A minibinder against the N-terminal domain of DsbD

The target was the N-terminal domain of the thiol:disulfide interchange protein DsbD from an Acidobacteriota bacterium.

Target sequence: MRSKVCSSLAALLLWTAVSAAQFRGFQAASVLPPPPLRLEAGSEIEVPLVVRIRPGYHMNSNQPREEYLIPTTLSWEAPGLELVRVDYPEAEIVRYDFSEEPLSVYSGEITITTVFRVPAKVPALGEVRGSLRYQACNDKACLAPTSADFQTAVLR

The site consisted mostly of the target's loops, at Glu66 to Ile70, Phe98 to Glu101 and Asn138 to Pro145, with Leu103, Arg133 and Gln135 contributed by strands. The binder, 68 residues long, met it with its first and third helices.

Starting binder: MSAQYRFTLEALLQEILANAERDPEARELIEEFRRAIERPSLSREEVLRLVRKYKKFMRREERRRRRQ

A model of the two together, with the target as the first chain:
Amino acid sequence: MRSKVCSSLAALLLWTAVSAAQFRGFQAASVLPPPPLRLEAGSEIEVPLVVRIRPGYHMNSNQPREEYLIPTTLSWEAPGLELVRVDYPEAEIVRYDFSEEPLSVYSGEITITTVFRVPAKVPALGEVRGSLRYQACNDKACLAPTSADFQTAVLR
Amino acid sequence: MSAQYRFTLEALLQEILANAERDPEARELIEEFRRAIERPSLSREEVLRLVRKYKKFMRREERRRRRQ
């Protein structure tokens, strides 16, 4: 009986610490940081961002069908690089019981590919940073909009 | 009325509350969202108006955080 009390107390303390950290950092999606970048003068580079969405969740696509829906948007802090475009994947059009209109969504694993142009004078960057803004929902509720921040190194 | 409207406003309200420390404009916006959520029906126009107010509020809060 005394060993059970000690084990229960230790498990409770560990459980509460993990739970508090998860509440502060809970996200329905995560991103895989892109591979390190090599900047060649005058070139274009493609930077893939893999996004993994929790089973049972979806997020609005980059072009949701209704203006009141918060879109998935990738933004960058990469001074000196020209942002040519951000290529979002094809969205799924899904009818949910909670919505009168079909929704344009992402689910599962997707890749968002950014194309940068490197100028003739290569910027002196050690890293680039990005942020994926999204709003995820399951079939019962929507979560608050949030961001998944990331960075990747620039190789010499 | 679409449950999507209510889901949307409830989710945005949680973000407003999380970012609304000592902001008088936040108090008015919180009350507008709460009143809307409690209504038996919501129009698309009302939801759009509130979402636009939310976006403006969040841009202002982001600006404040950068100035720390």

All structures and effects on binding were computed, and none was measured. Each design was compared with the parent sequence, the best one up to that point.

The first design put glutamate in place of the binder's Gln4 and tyrosine in place of Phe7. Gln4 had lain against the target's Tyr68, Leu69, Phe98 and Ser99, with a backbone hydrogen bond to Phe98, while Phe7 touched Phe98 and Lys140 to Cys142. With these swaps, the binder ended up weaker in the prediction. No reliable pose emerged, so neither the new charge nor the added hydroxyl could be singled out.

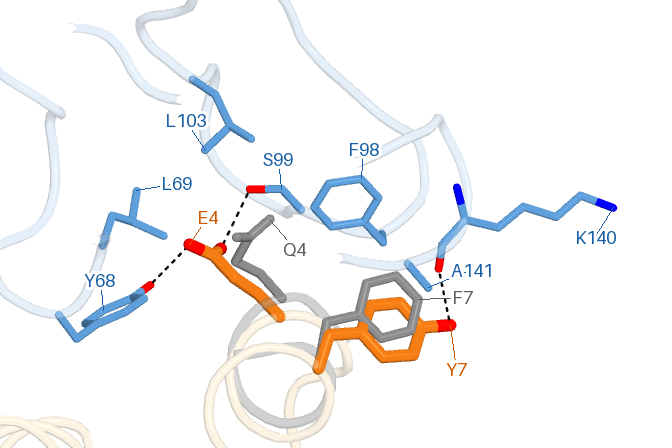
Glu4 and Tyr7 near the target's Tyr68, Phe98 and Lys140, with old side chains gray, new ones orange and target residues blue. Each close-up shows one of several predicted models, with close polar atoms joined by dashes; the description keeps to bonds found in a majority of the models.

The next design had only histidine in place of Gln4, the neighbor of the target's Tyr68 and Phe98. Predicted affinity roughly matched the parent's. His4 kept the backbone bond to Phe98, hydrogen-bonded to Tyr68 and touched Phe98, Ser99 and Leu103, apparently an even trade. The parent stayed.

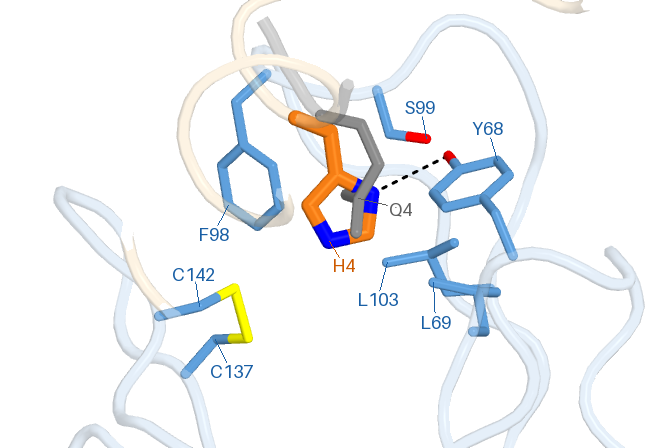
Histidine in place of Gln4, with the target's Tyr68, Phe98, Ser99 and Leu103.

Three swaps followed: histidine in place of Ala3, arginine in place of Glu15 and isoleucine in place of Leu48. On the target, Ala3 had touched Phe98, Glu15 had met Pro145 and formed a salt bridge with Arg133, and Leu48 had rested on Glu67 and Tyr68. The modelling suggested far poorer binding and gave no dependable pose. Setting one arginine opposite another was a plausible cause, though it was not tested alone.

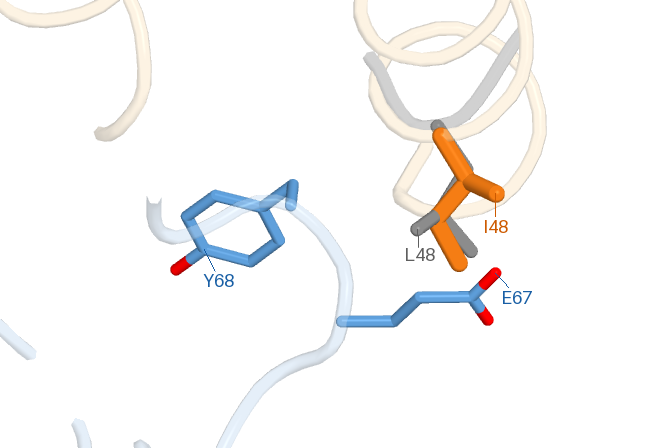
Isoleucine in place of Leu48, laid onto the parent's pose beside the target's Glu67 and Tyr68.

Next came glutamate in place of Phe7, which lay between the target's Phe98 and Cys142, and tryptophan in place of Tyr54, which hydrogen-bonded to the target's Arg133. In predicted binding, this design was severely impaired. Its placement was uncertain. A charge among nonpolar groups could have been costly, as could losing the tyrosine hydroxyl.

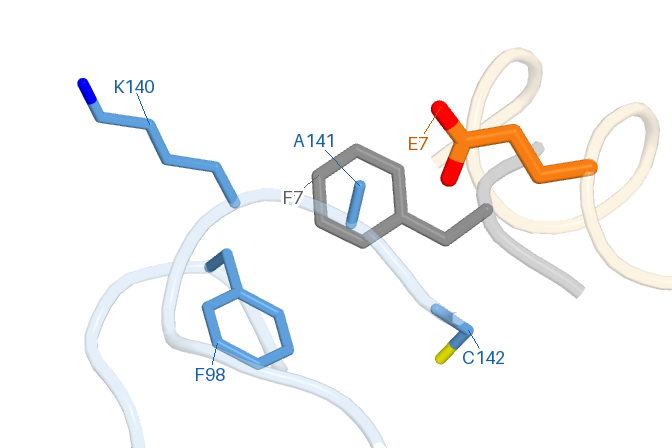
Glutamate in place of Phe7, with the target's Phe98, Lys140, Ala141 and Cys142.

Another design put leucine in place of Tyr5 and isoleucine in place of Leu48. Both old residues had touched the target's Tyr68, and Leu48 also Glu67. The binder was predicted to bind much like the parent, which was retained. Both new side chains kept those partners, while the binder's Arg44 gained contact with Tyr68 and Gln4 lost it. This tolerance made Ile48 a less likely cause of the earlier triple swap's loss.

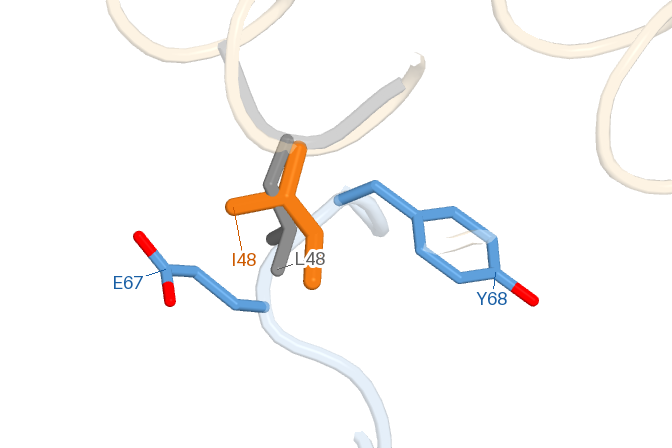
Isoleucine in place of Leu48, against the target's Glu67 and Tyr68.

Aspartate was then tried in place of Ser2, a loop residue that only grazed the target's Phe98 and Glu100. Computed affinity increased. Asp2 settled against Ser99 and Glu100 and hydrogen-bonded to the Glu100 backbone, and the binder's Phe7 gained contact with Asp139. The new bond probably outweighed the repulsion between neighboring acids. This design became the parent.

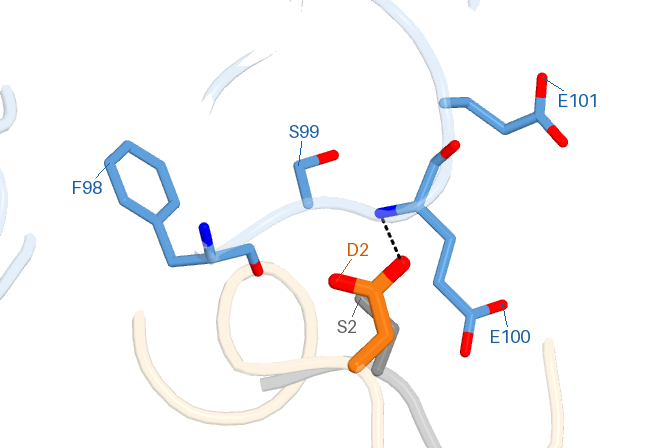
Aspartate in place of Ser2, beside the target's Phe98 to Glu101.

The following design put serine in place of Asp2, histidine in place of Arg44 and phenylalanine in place of Leu48. Their target contacts had been, respectively, the Glu100 backbone bond, a salt bridge with Glu66, and packing against Glu67 and Tyr68. The calculation pointed to much poorer binding, with no trustworthy pose. Since serine had allowed a pose before, suspicion fell on the lost positive charge at 44 or the larger ring at 48.

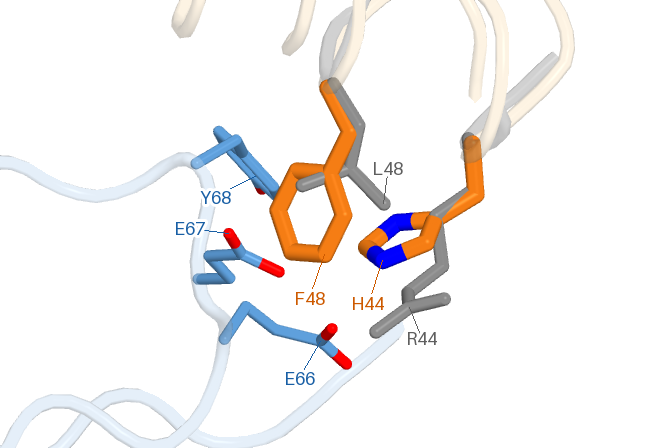
His44 and Phe48, laid onto the parent's pose near the target's Glu66, Glu67 and Tyr68.

Three swaps in the first helix put histidine in place of Gln4, leucine in place of Ala11 and glutamine in place of Glu15. Gln4 had bonded to the target's Phe98, Ala11 had touched Cys142 and Leu143, and Glu15 had paired with Arg133. Modelled binding was badly impaired, and the binder could not be placed with confidence. Histidine had been tolerated alone, so crowding at 11 or the missing salt bridge seemed likelier causes.

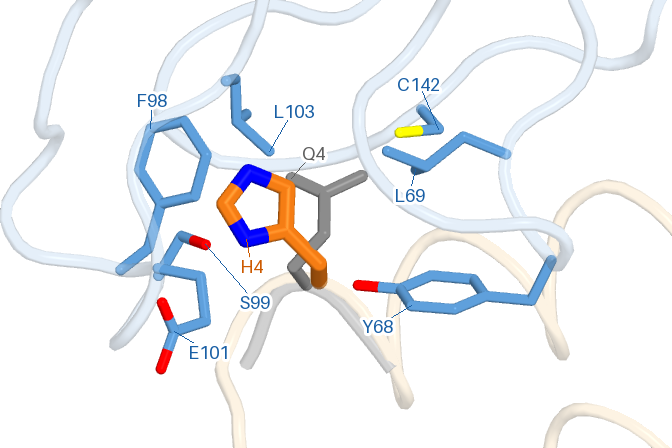
Histidine in place of Gln4, laid onto the parent's pose near the target's Tyr68, Phe98 and Ser99.

In the third helix, lysine went in place of Arg44, the partner of the target's Glu66, and valine in place of Leu48, beside Glu67 and Tyr68. The result was a binder predicted to be stronger. Lys44 formed salt bridges with both Glu66 and Glu101 and touched Tyr68, while Val48 kept leucine's partners. Linking two acidic loops may have helped, although the swaps were not separated. Both were carried forward.

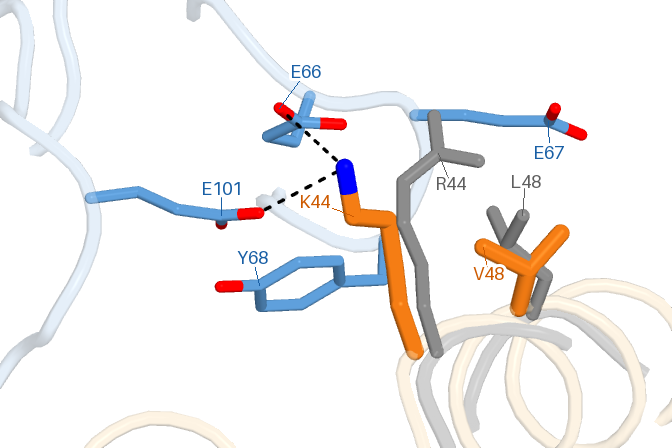
Lys44 and Val48 with the target's Glu66, Glu67, Tyr68 and Glu101.

Threonine in place of Tyr5 was then combined with isoleucine in place of Phe7. Tyr5 had leaned on the target's Tyr68, and Phe7 on Phe98 and Asp139 to Cys142. Expected affinity fell far below the parent's. No convincing pose remained. Both newcomers branch close to the backbone, which can disfavor a helix, and they may also have filled the space poorly.

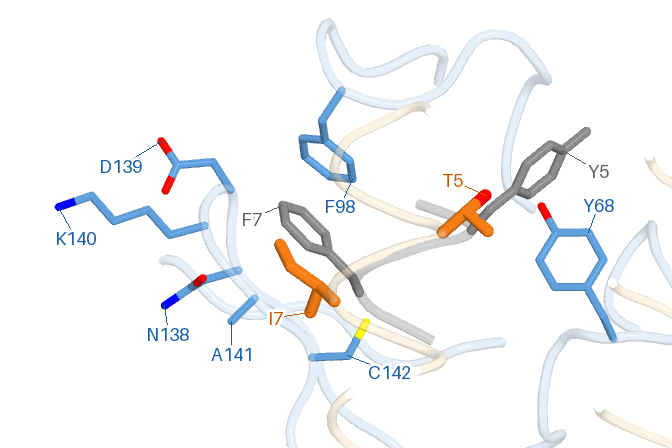
Thr5 and Ile7, laid onto the parent's pose near the target's Tyr68, Phe98 and Cys142.

The next design had lysine in place of Ala3, methionine in place of Phe7 and serine in place of Thr8. Ala3 had touched the target's Phe98 and bonded to its backbone, Phe7 had spanned from Phe98 to the Cys142 loop, and Thr8 had met Tyr68. The prediction suggested better binding. Lys3 and Ser8 kept their neighbors, Met7 kept all but Asp139, and the binder's Glu15 regained contact with Pro145. Flexible methionine may have fitted more easily, but the contacts did not explain the gain. All three swaps entered the parent.

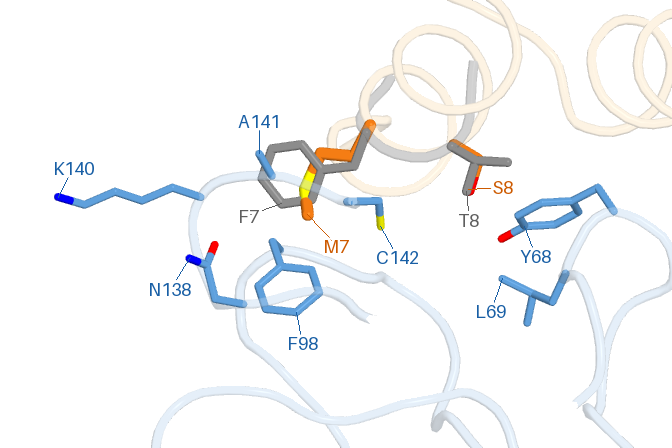
Met7 and Ser8 with the target's Tyr68, Phe98 and Lys140 to Cys142.

Histidine in place of Gln4 was next paired with glycine in place of Ala11. Gln4 had touched the target's Tyr68 and Ser99 and bonded to Phe98, while Ala11 sat against Cys142 and Leu143. Predicted binding improved. His4 kept the backbone bond and lay against Phe98, Ser99 and Leu103, whereas Gly11 only brushed Gln135 and Cys142 to Pro145. Histidine alone had been neutral in an earlier parent, hinting that room at 11 mattered, though glycine was never tested alone. Both swaps were kept.

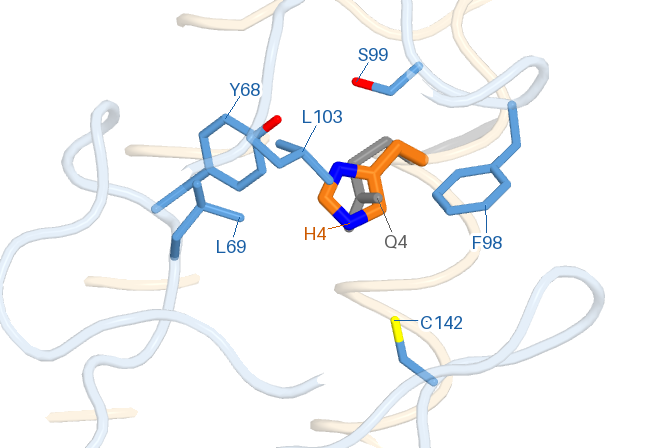
Histidine in place of Gln4, among the target's Phe98, Ser99 and Leu103.

Glutamine then went in place of Leu12, which touched the target's Ile70 and Pro145, and threonine in place of Val51, which touched Tyr68. The binder ended up about level with the parent in the prediction, and neither swap was kept. Thr51 still met Tyr68, but Gln12 made only glancing contacts, suggesting that leucine's packing was not essential.

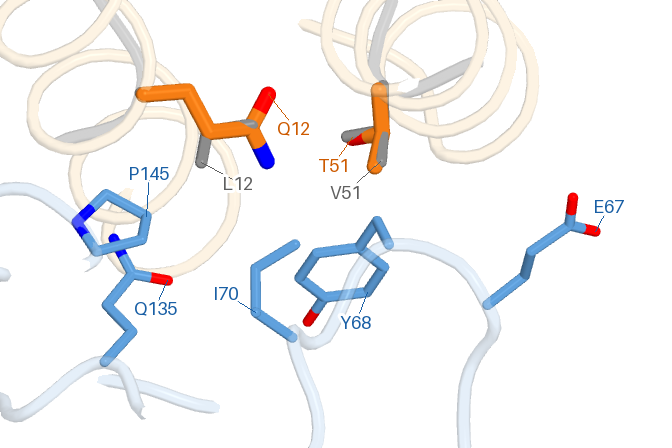
Gln12 and Thr51 near the target's Tyr68, Ile70, Gln135 and Pro145.

Another design had just isoleucine in place of Tyr5, beside the target's Tyr68. Computed affinity was about the same, so the parent stood. Ile5 kept that contact. Elsewhere, the binder's Ser8 exchanged its Tyr68 contact for a backbone hydrogen bond to Gln135, and Lys3 lost its backbone bond to Phe98. Position 5 apparently needed no aromatic ring and could accept a branched side chain.

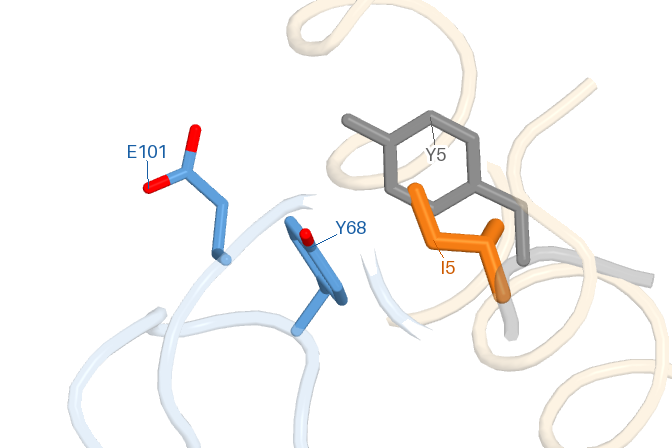
Isoleucine in place of Tyr5, with the target's Tyr68 and Glu101.

Tyrosines were then put in place of Lys44 and Val48, and tryptophan in place of Tyr54. On the target, Lys44 had bridged Glu66 and Glu101, Val48 had touched Glu67, and Tyr54 had met Ile70 and hydrogen-bonded to Arg133. The modelling indicated far poorer binding and yielded no credible pose. Lost salt bridges, a lost hydrogen bond or added bulk could each have contributed.

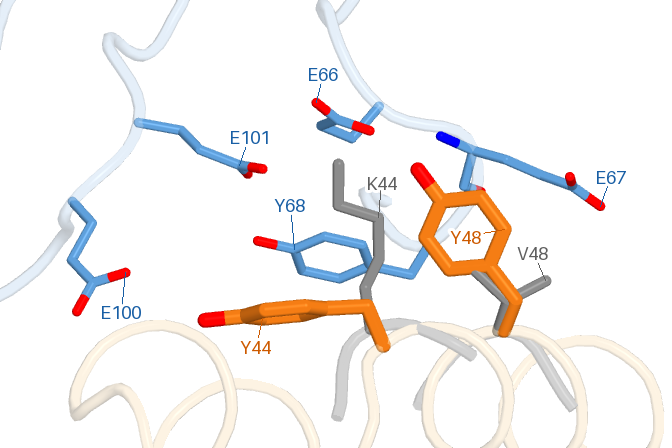
Tyr44 and Tyr48, laid onto the parent's pose near the target's Glu66, Glu67, Tyr68 and Glu101.

Threonine in place of Val51, next to the target's Tyr68, was also tried alone. Predicted binding was essentially unchanged, and the parent was retained. Thr51 kept the contact, probably because threonine has nearly the shape of valine.

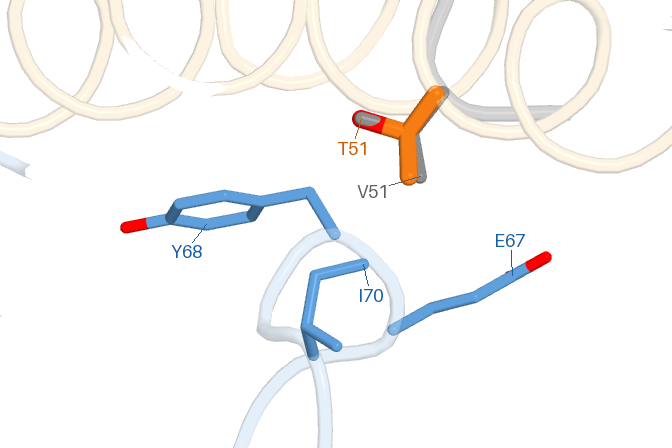
Threonine in place of Val51, with the target's Glu67, Tyr68 and Ile70.

A further design put tyrosine in place of Met7, between the target's Phe98 and Cys142, and lysine in place of Leu12, against Ile70 and Pro145. The binder came out weaker in the prediction. Yet both new residues kept the old partners, Tyr7 added hydrogen bonds to the backbones of Asp139 and Lys140, and Lys12 added bonds to Gln135 and the Tyr68 backbone. The contacts did not explain the loss, though removing water from polar groups may have cost more than the bonds returned.

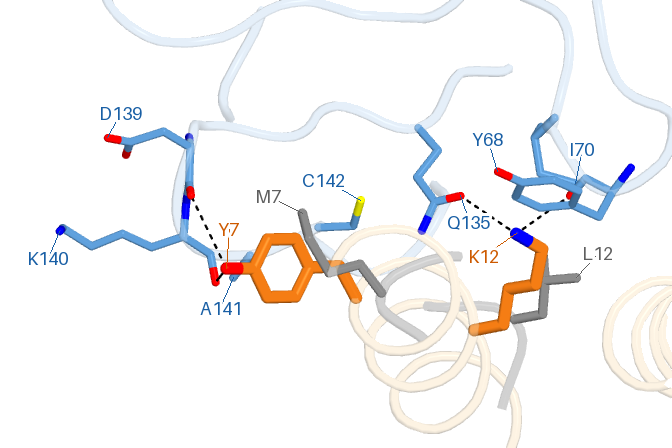
Tyr7 and Lys12 with the target's Tyr68, Ile70, Gln135, Asp139 and Lys140.

The best design overall was the parent that acquired His4 and Gly11, and it also carried Asp2, Lys3, Met7, Ser8, Lys44 and Val48. It was predicted to bind far better than the starting binder, with a confidently modelled interface.

Final binder: MDKHYRMSLEGLLQEILANAERDPEARELIEEFRRAIERPSLSKEEVVRLVRKYKKFMRREERRRRRQ

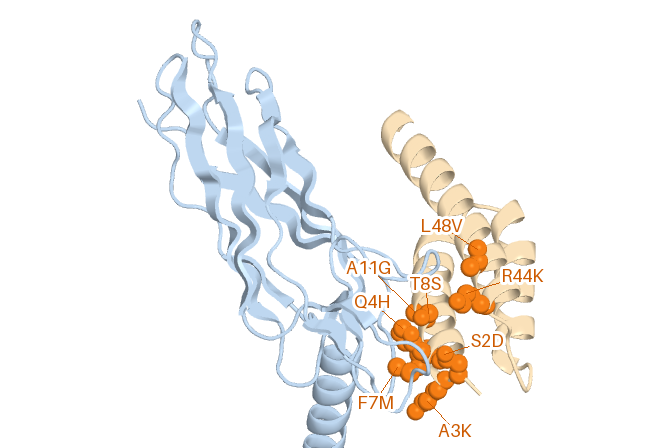
The final complex, with the target pale blue, the binder pale orange and side chains that differ from the start as orange spheres.

Against this target, the predictions favored a first helix held along the target's Phe98 loop, with aspartate at binder position 2 bonding to the Glu100 backbone, histidine or glutamine at 4, methionine or phenylalanine at 7 and very little bulk at 11. Around the target's Tyr68, they favored modest side chains at binder positions 8, 48 and 51, while position 5 accepted tyrosine, leucine or isoleucine. They also favored complementary polar partners: the binder's Lys44 for Glu66 and Glu101, and its Glu15 and Tyr54 for Arg133. The binder's Arg52, paired with Glu67, was never varied.

Predicted binding fell in designs that removed the charge at 15 or 44, enlarged 11, put an aromatic ring at 48 or tryptophan at 54, or placed tyrosine, glutamate or isoleucine at 7. Those swaps all came in combinations, so the predictions favored avoiding them without establishing the cost of any one.